# A nanobody against the quinol monooxygenase YgiN

The starting design was a nanobody that sat across a helical patch of YgiN, a quinol monooxygenase from Lentisphaerota, with its CDR3 reaching over to a neighbouring strand. Every structure and binding outcome here is a prediction, with no experimental measurement behind it.

Target sequence: MVHVIARMEIKKGQMEKMLGILTRLVPVVRAEAGCIRYEVCQDANIGIGTPANPQALTIVEAWESPEHLAAHLAAPHMATFRDEVGPLRESSSVTVLNPKI

Starting nanobody: EVQLVESGGGLVQAGGSLRLFCAASGFTVSNYIMAWLRQAPGKRREWVALIMPSGSTSYAKSVKDRFTISRDNAKNTVSLQMNSLKPEDTAIYFCAKLYNKGNDLGMSWGQGTQVTVSS

Computed backbone of the complex, before any changes:
Amino acid sequence: MVHVIARMEIKKGQMEKMLGILTRLVPVVRAEAGCIRYEVCQDANIGIGTPANPQALTIVEAWESPEHLAAHLAAPHMATFRDEVGPLRESSSVTVLNPKI
Amino acid sequence: EVQLVESGGGLVQAGGSLRLFCAASGFTVSNYIMAWLRQAPGKRREWVALIMPSGSTSYAKSVKDRFTISRDNAKNTVSLQMNSLKPEDTAIYFCAKLYNKGNDLGMSWGQGTQVTVSS
């Protein structure tokens, strides 16, 4: 099992368009083989942890294996997604994690 | 400069075999997830096979047991052995490298090689 933290900062004025795209994407990704978790999250503004960024989105993912994650990244709906969202983001990062404990 | 050059495509009868080759330059293939994608006329590009840096392989259901991805680290090449070909396998085949471009995951692929399977 691998975990993924995909964090992005959305350009001013583009959040609604980004969330629309993600709303259509999420069910498709959740139906992929090996998808355990695929959740689009916004920073919680609750006074715990690092300060919330209202322009940030985080996708929290879990995949059965690195091979399932690789197949996901190669899928045509992900190529479409990358093309659509590239102009909408200020920045992005992806962290891939093995369970340690 | 990263380059991926596909070759080995052609016309083949149904039930036949072809072997595709991907020559890579500007990077070491064994450090990346390498994949074969295909795009049939009027359809979206789909992955068909991948090989992990570890050497583990995975296949799309439609090609499993008929196609074999392999890697030659000394030649810095990836290949796709395609057996028991069907007309449905007709497509442009692309060799792809998965990489982290800046802080995002992306794919690079070459120009592709045409495979045409006649009945």
């Amino acid at each position: 099992m691998v975990h993924v933290i995909a964090r992005m900062e959305i350009k001013k004025g583009q959040m609604e368009k980004m969330l629309g795209i993600l709303t259509r994407l999420v069910p498709v990704v959740r139906a992929e083989a090996g998808c355990i978790r695929y959740e689009v999250c916004q920073d919680a503004n609750i006074g715990i942890g690092t300060p919330a960024n209202p322009q940030a989105l985080t996708i929290v993912e879990a995949w059965e294996s690195p091979e399932h994650l690789a197949a996901h990244l190669a899928a045509p709906h992900m190529a479409t997604f990358r093309d659509e969202v590239g102009p909408l983001r200020e920045s992005s990062s992806v962290t891939v994690l093995n369970p340690k404990i | 400069e990263v380059q991926l050059v596909e070759s080995g495509g052609g016309l083949v009868q149904a039930g036949g075999s072809l072997r595709l080759f991907c020559a890579a330059s500007g990077f070491t293939v064994s450090n990346y997830i390498m994949a074969w994608l295909r795009q049939a006329p009027g359809k979206r590009r789909e992955w068909v096979a991948l090989i992990m840096p570890s050497g583990s392989t995975s296949y799309a259901k439609s090609v499993k047991d008929r196609f074999t991805i392999s890697r030659d680290n000394a030649k810095n090449t990836v290949s796709l052995q395609m057996n028991s070909l069907k007309p449905e396998d007709t497509a442009i085949y692309f060799c792809a490298k998965l990489y982290n471009k800046g802080n995002d995951l992306g794919m690079s692929w070459g120009q592709g090689t045409q495979v045409t399977v006649s009945s």

Residues are numbered sequentially along each chain, not by an antibody scheme. On the helical patch, the binder's Ile33, Trp47, Leu50 and Met107 covered the target's Ala70, Ala71 and Ala74, while Met52 and Ser56 of CDR2 met the end formed by Pro66 and Glu67. From CDR3, Leu98 and Leu105 rested on the target's Leu73, Asn103 ran alongside the strand from Ser92 to Val94, and Asp104 paired with Arg89 in a target loop.

## CDR2 over the alanine patch

The first variant had valine in place of Leu50, which lay against the target's Ala70 and Ala71. With this mutation, the binder was predicted to grip more loosely than the starting design. No reliable bound structure emerged, but valine is shorter and branches closer to the backbone, so it probably covered the small alanine side chains less well. Leu50 stayed.

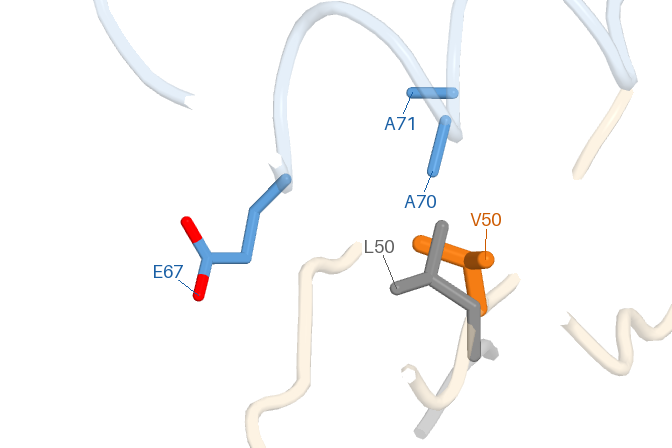
Valine (orange) in place of the binder's Leu50 (gray), with the target's Glu67, Ala70 and Ala71 in blue. Only one of the repeated predictions is pictured each time, with dashes for its possible hydrogen bonds; the discussion ignores those that don't recur across predictions.

## CDR3 along the strand and loop

Next came glycine in place of Asn103, which touched the target's Ser92 and Ser93 and made main-chain hydrogen bonds with Ser93 and Val94. Predicted binding was, tentatively, unchanged. The glycine backbone still bonded to that of Ser93 and also to Ser92, suggesting that this position worked mostly through its main chain. The mutation was not carried forward.

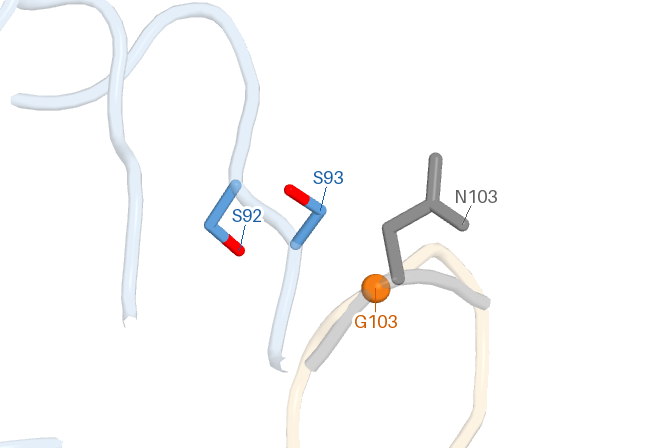
Glycine in place of Asn103, beside the target's Ser92 and Ser93.

Glycine was also tried in place of Asp104, the salt-bridge partner of the target's Arg89. The computed call was weaker binding than the start, and the variant could not be placed on the target with confidence. Losing the charge pair was the likely cost, perhaps along with a floppier loop, and the aspartate was kept.

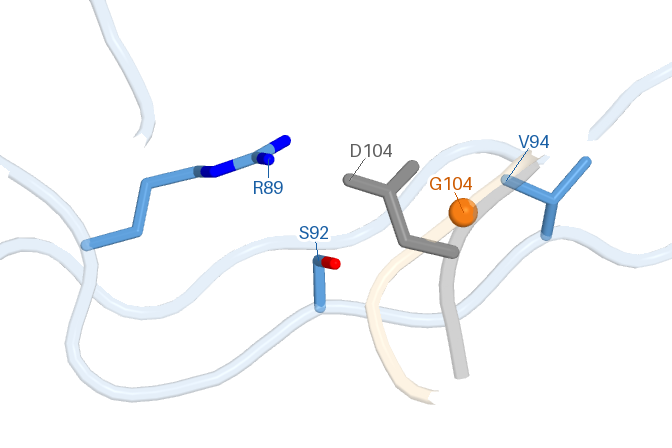
Glycine in place of Asp104, with the target's Arg89, Ser92 and Val94.

## CDR2 along the helical face

Leucine went in place of Met52, which leaned on the target's Pro66 and Glu67. Affinity was predicted to increase, and this became the best design so far. Leu52 touched the same residues. Elsewhere, the binder's Arg44 gained hydrogen bonds to the target's Thr80 and the backbone of Pro76, while the binder's Asn103 lost its main-chain bond to the target's Val94. Leucine may have filled the site with less flexibility to give up than methionine, though the local contacts alone did not explain the gain.

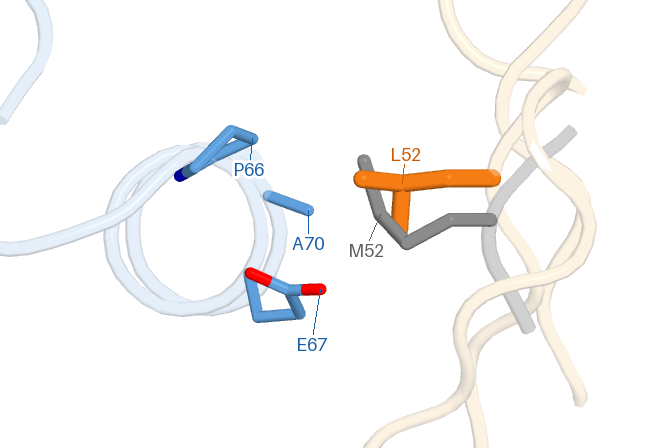
Leucine in place of Met52, with the target's Pro66, Glu67 and Ala70.

On that background, tyrosine was put in place of Leu52, over the target's Pro66 and Glu67. The binder was expected to hold on far more loosely than the best design so far. There was no dependable complex to inspect, but a rigid aromatic ring was plausibly too much to fit against the helix.

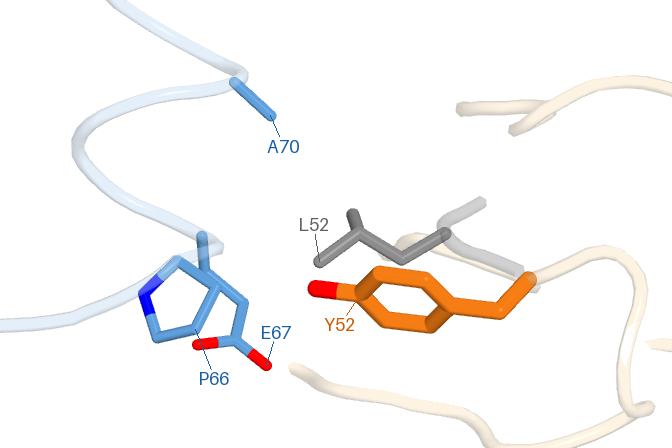
Tyrosine in place of Leu52, with the target's Pro66, Glu67 and Ala70.

Another variant carried tyrosine in place of Leu50, the cover for the target's Ala70 and Ala71. The tentative prediction was greatly reduced binding, with no settled docking position. Alanines let a partner come close to the helix backbone, so a large ring here probably held the two surfaces apart. Neither tyrosine was kept.

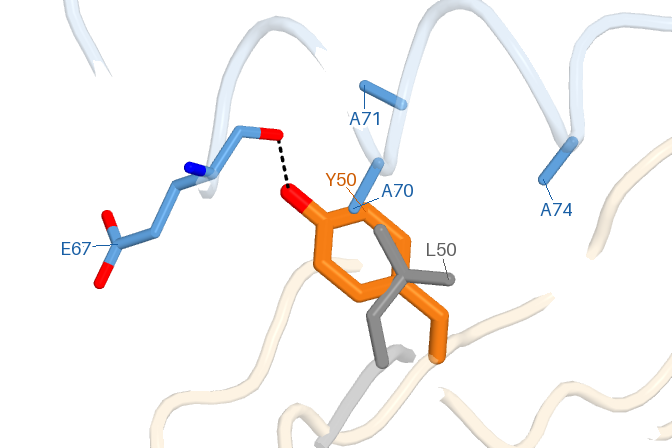
Tyrosine in place of Leu50, with the target's Glu67, Ala70, Ala71 and Ala74.

Isoleucine in place of Leu50 presented the same atoms, differently branched, to those alanines. The computed verdict was weakened binding relative to the best design so far. Ile50 still reached the target's Ala70 and Ala71, but the binder's Arg44 lost its hydrogen bond to the target backbone at Pro76. Taken with valine, this suggested that branching at the beta carbon suited the site less well, and leucine remained.

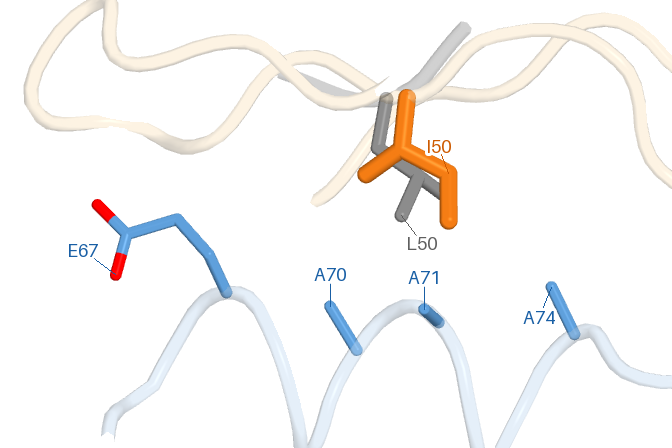
Isoleucine in place of Leu50, with the target's Glu67, Ala70, Ala71 and Ala74.

Back at the contact with the target's Pro66 and Glu67, tryptophan went in place of Leu52. Affinity was expected to fall steeply. The modelling gave no trustworthy arrangement of the complex, and as with tyrosine, excess bulk was the simplest reading.

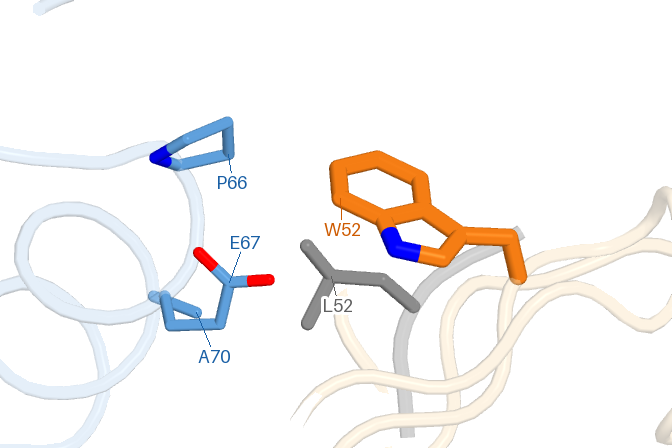
Tryptophan in place of Leu52, near the target's Pro66, Glu67 and Ala70.

Valine in place of Leu52 offered the same target residues a smaller aliphatic group. The predicted grip was much looser than with leucine, and the binding geometry was left uncertain. Hydrophobic character alone was apparently not enough, and the side chain probably needed the reach that leucine and methionine share.

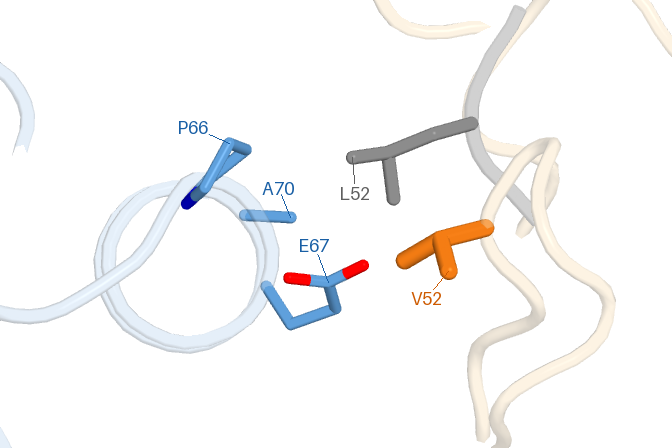
Valine in place of Leu52, near the target's Pro66, Glu67 and Ala70.

Aspartate in place of Leu52 set a similarly shaped but charged side chain by the target's Pro66 and Glu67. Computed binding was, provisionally, much reduced, and no convincing complex formed. A carboxylate would be costly to bury against proline and would likely repel the glutamate. Leu52 survived all of these substitutions.

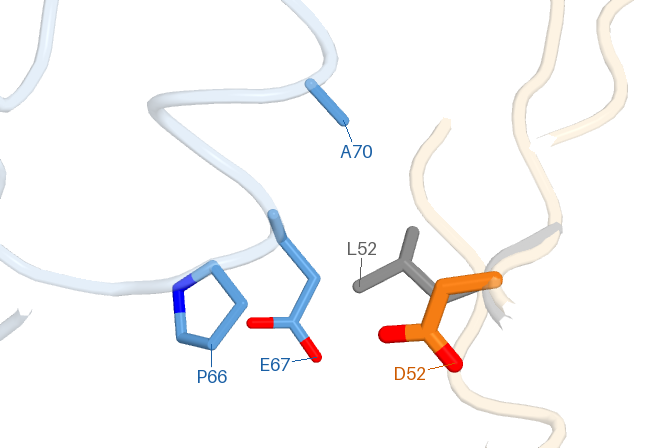
Aspartate in place of Leu52, laid onto the earlier design's pose, with the target's Pro66, Glu67 and Ala70.

## Around Ala74, Glu67 and Arg82 of the target

In CDR3, alanine was put in place of Met107, which rested on the target's Ala74. The prediction was a severe weakening relative to the best design so far, with no clear placement of the binder. Since the target offered only a methyl group there, the binder presumably had to supply the length to close the gap.

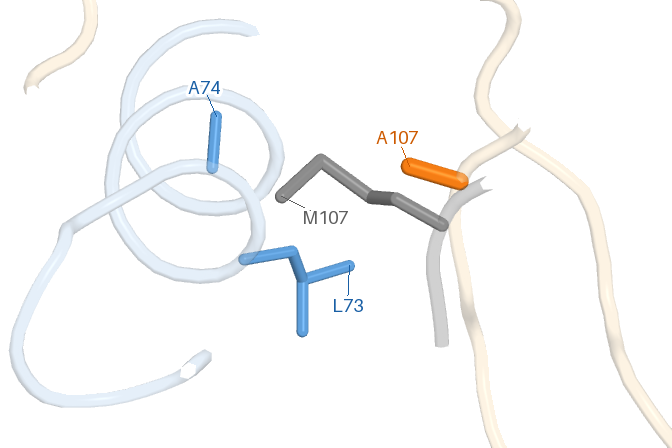
Alanine in place of Met107, with the target's Leu73 and Ala74.

In CDR2, aspartate went in place of Ser56, a hydrogen-bond partner of the target's Glu67. Affinity was predicted to drop sharply. No reliable structure showed why, but the mutation exchanged a hydrogen-bond donor for a negative charge beside a glutamate, probably turning attraction into repulsion.

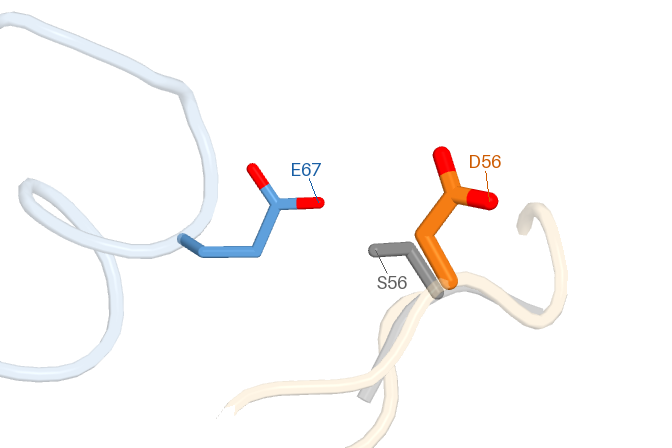
Aspartate in place of Ser56, beside the target's Glu67.

Proline was then tried in place of Gly106, which only grazed the target's Arg82. The binder was expected to grip far less tightly, and its bound position was unresolved. So slight a contact could hardly account for that. More likely, proline's ring restricted the CDR3 backbone and disturbed the neighbouring Asp104, Leu105 and Met107.

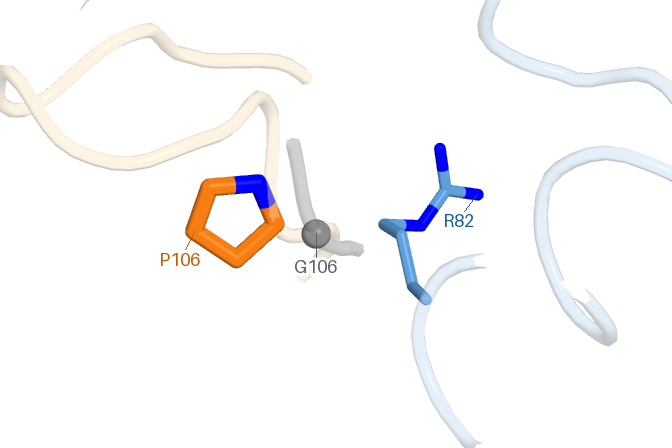
Proline in place of Gly106, near the target's Arg82.

Tyrosine in place of Ser56 offered a different hydroxyl where serine had bonded to the target's Glu67. Modelled binding was, tentatively, far poorer, and no credible complex came out. Tyrosine carries its hydroxyl much farther from the backbone, so it probably overshot the glutamate and crowded the site. Met107, Gly106 and Ser56 were all retained.

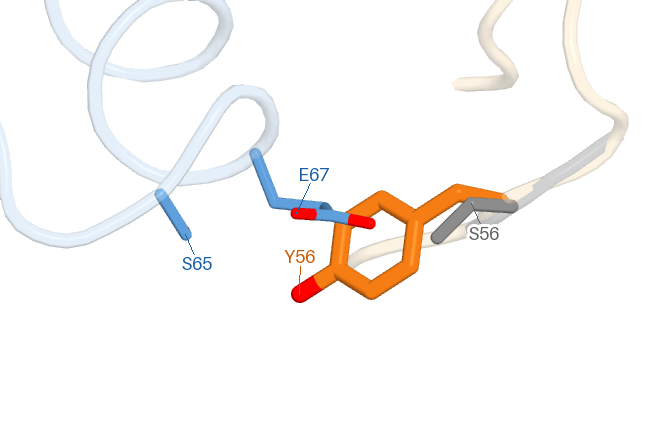
Tyrosine in place of Ser56, laid onto the earlier design's pose, with the target's Ser65 and Glu67.

## CDR2 beside the target's Glu67 and His68

Methionine went in place of Ser58, which sat against the target's Glu67. The computed call was improved binding, and Met58 joined Leu52 in the best design so far. It kept the contact with Glu67 and extended to the target's His68. A long, flexible, uncharged side chain could plausibly lie along that surface and bury area beyond serine's reach.

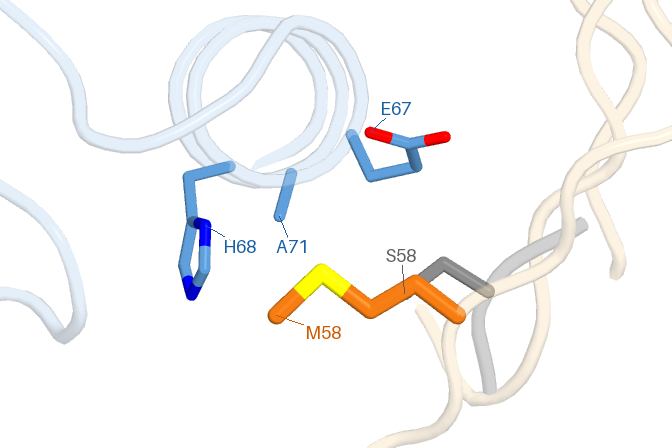
Methionine in place of Ser58, with the target's Glu67, His68 and Ala71.

Histidine in place of Met58 changed the residue now spanning the target's Glu67 and His68. Affinity was expected to decrease. His58 touched Glu67 but no longer His68, perhaps because a stiff, polar ring could not follow the surface as methionine had.

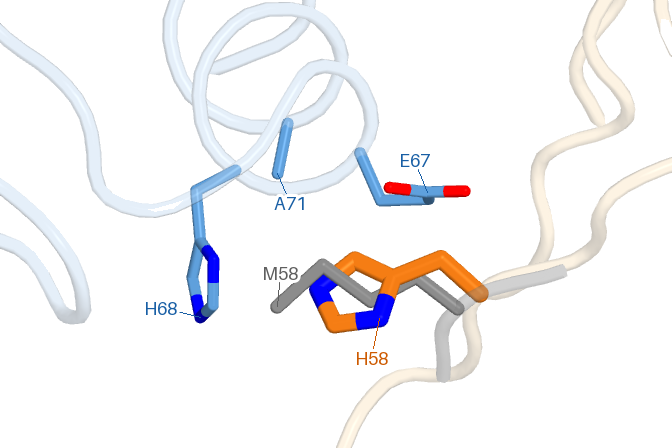
Histidine in place of Met58, with the target's Glu67, His68 and Ala71.

Glutamate in place of Met58 put another unbranched side chain opposite the same target residues. The predicted grip was far looser than that of the best design so far. Glu58 scarcely brushed the target's Glu67 and had lost His68, as one might expect if the like charges were avoiding each other. Methionine stayed.

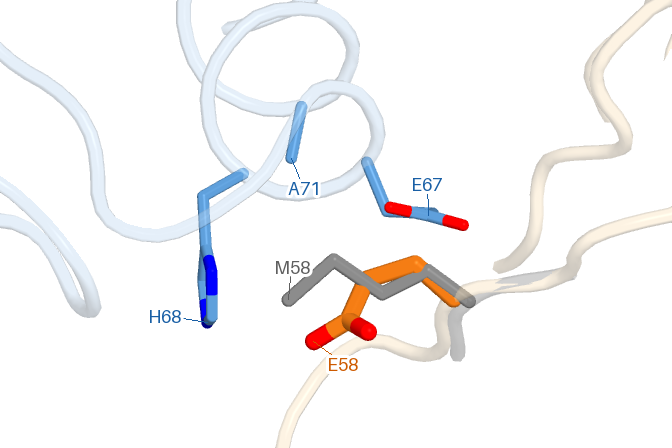
Glutamate in place of Met58, with the target's Glu67, His68 and Ala71.

## CDR3 between helix and strand

Valine was put in place of Leu105, which by this stage touched the target's Leu73 but no longer Val94. Predicted binding was, tentatively, improved, making this the best design so far. Val105 contacted both Leu73 and Val94, and the binder's Asp104 gained a hydrogen bond to the target's Ser92. The more compact side chain may have let the loop settle closer to the strand.

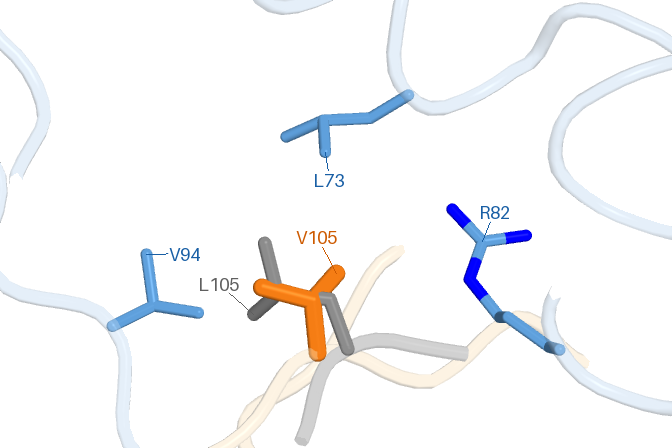
Valine in place of Leu105, with the target's Leu73, Arg82 and Val94.

## CDR2 at the target's Pro66

With Val105 carried forward, arginine went in place of Leu52, still lying on the target's Pro66 and Glu67. The computed verdict was greatly weakened binding, and no well-defined complex resulted. Arginine could in principle pair with Glu67, but its length and the cost of burying its charge probably outweighed any such benefit. Leucine was kept.

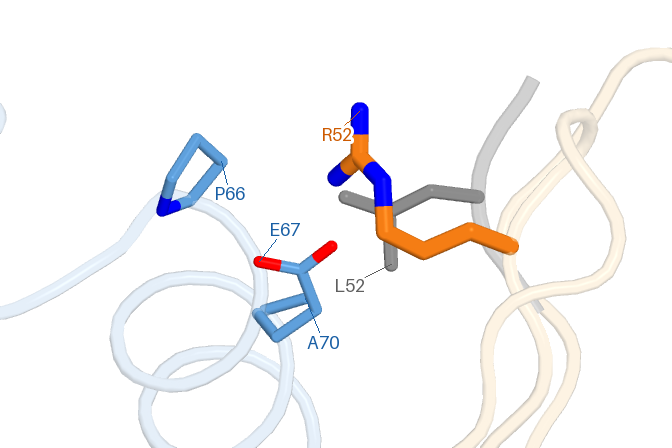
Arginine in place of Leu52, with the target's Pro66, Glu67 and Ala70.

## The interface as a whole

The best design overall had leucine in place of Met52, methionine in place of Ser58 and valine in place of Leu105. It was predicted to bind far better than the start, and its interface was modelled with confidence.

Final nanobody: EVQLVESGGGLVQAGGSLRLFCAASGFTVSNYIMAWLRQAPGKRREWVALILPSGSTMYAKSVKDRFTISRDNAKNTVSLQMNSLKPEDTAIYFCAKLYNKGNDVGMSWGQGTQVTVSS

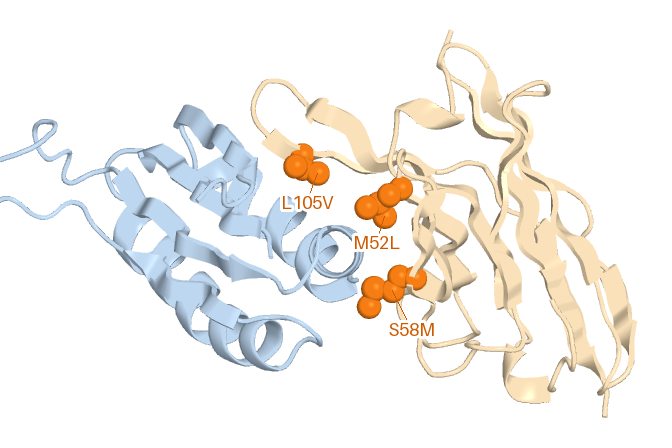
The final complex, with the target in pale blue, the binder in pale orange and the side chains that differ from the start as orange spheres.

The predictions favored a close-fitting hydrophobic cover for the target's Ala70, Ala71, Leu73 and Ala74, supplied by the binder's Ile33, Trp47, Leu50, Leu98, Val105 and Met107, with framework residues Arg44 and Glu46 against the target's Pro76. The preferred size depended on the site: leucine over beta-branched or aromatic residues at position 50, methionine over alanine at 107, and compact valine over leucine at 105.

Around the target's Pro66, Glu67 and His68, they favored uncharged CDR2 side chains of the right reach, namely leucine at 52, a small hydrogen-bond donor such as serine at 56, and methionine at 58. On the strand side, they favored main-chain pairing at 103, where the side chain seemed to matter little, aspartate at 104 for the target's Arg89 and Ser92, and glycine over proline at 106. The choices to avoid, by these predictions, were acidic residues near the target's Glu67, aromatic rings at binder positions 50, 52 and 56, and either a short valine or a long, charged arginine at 52.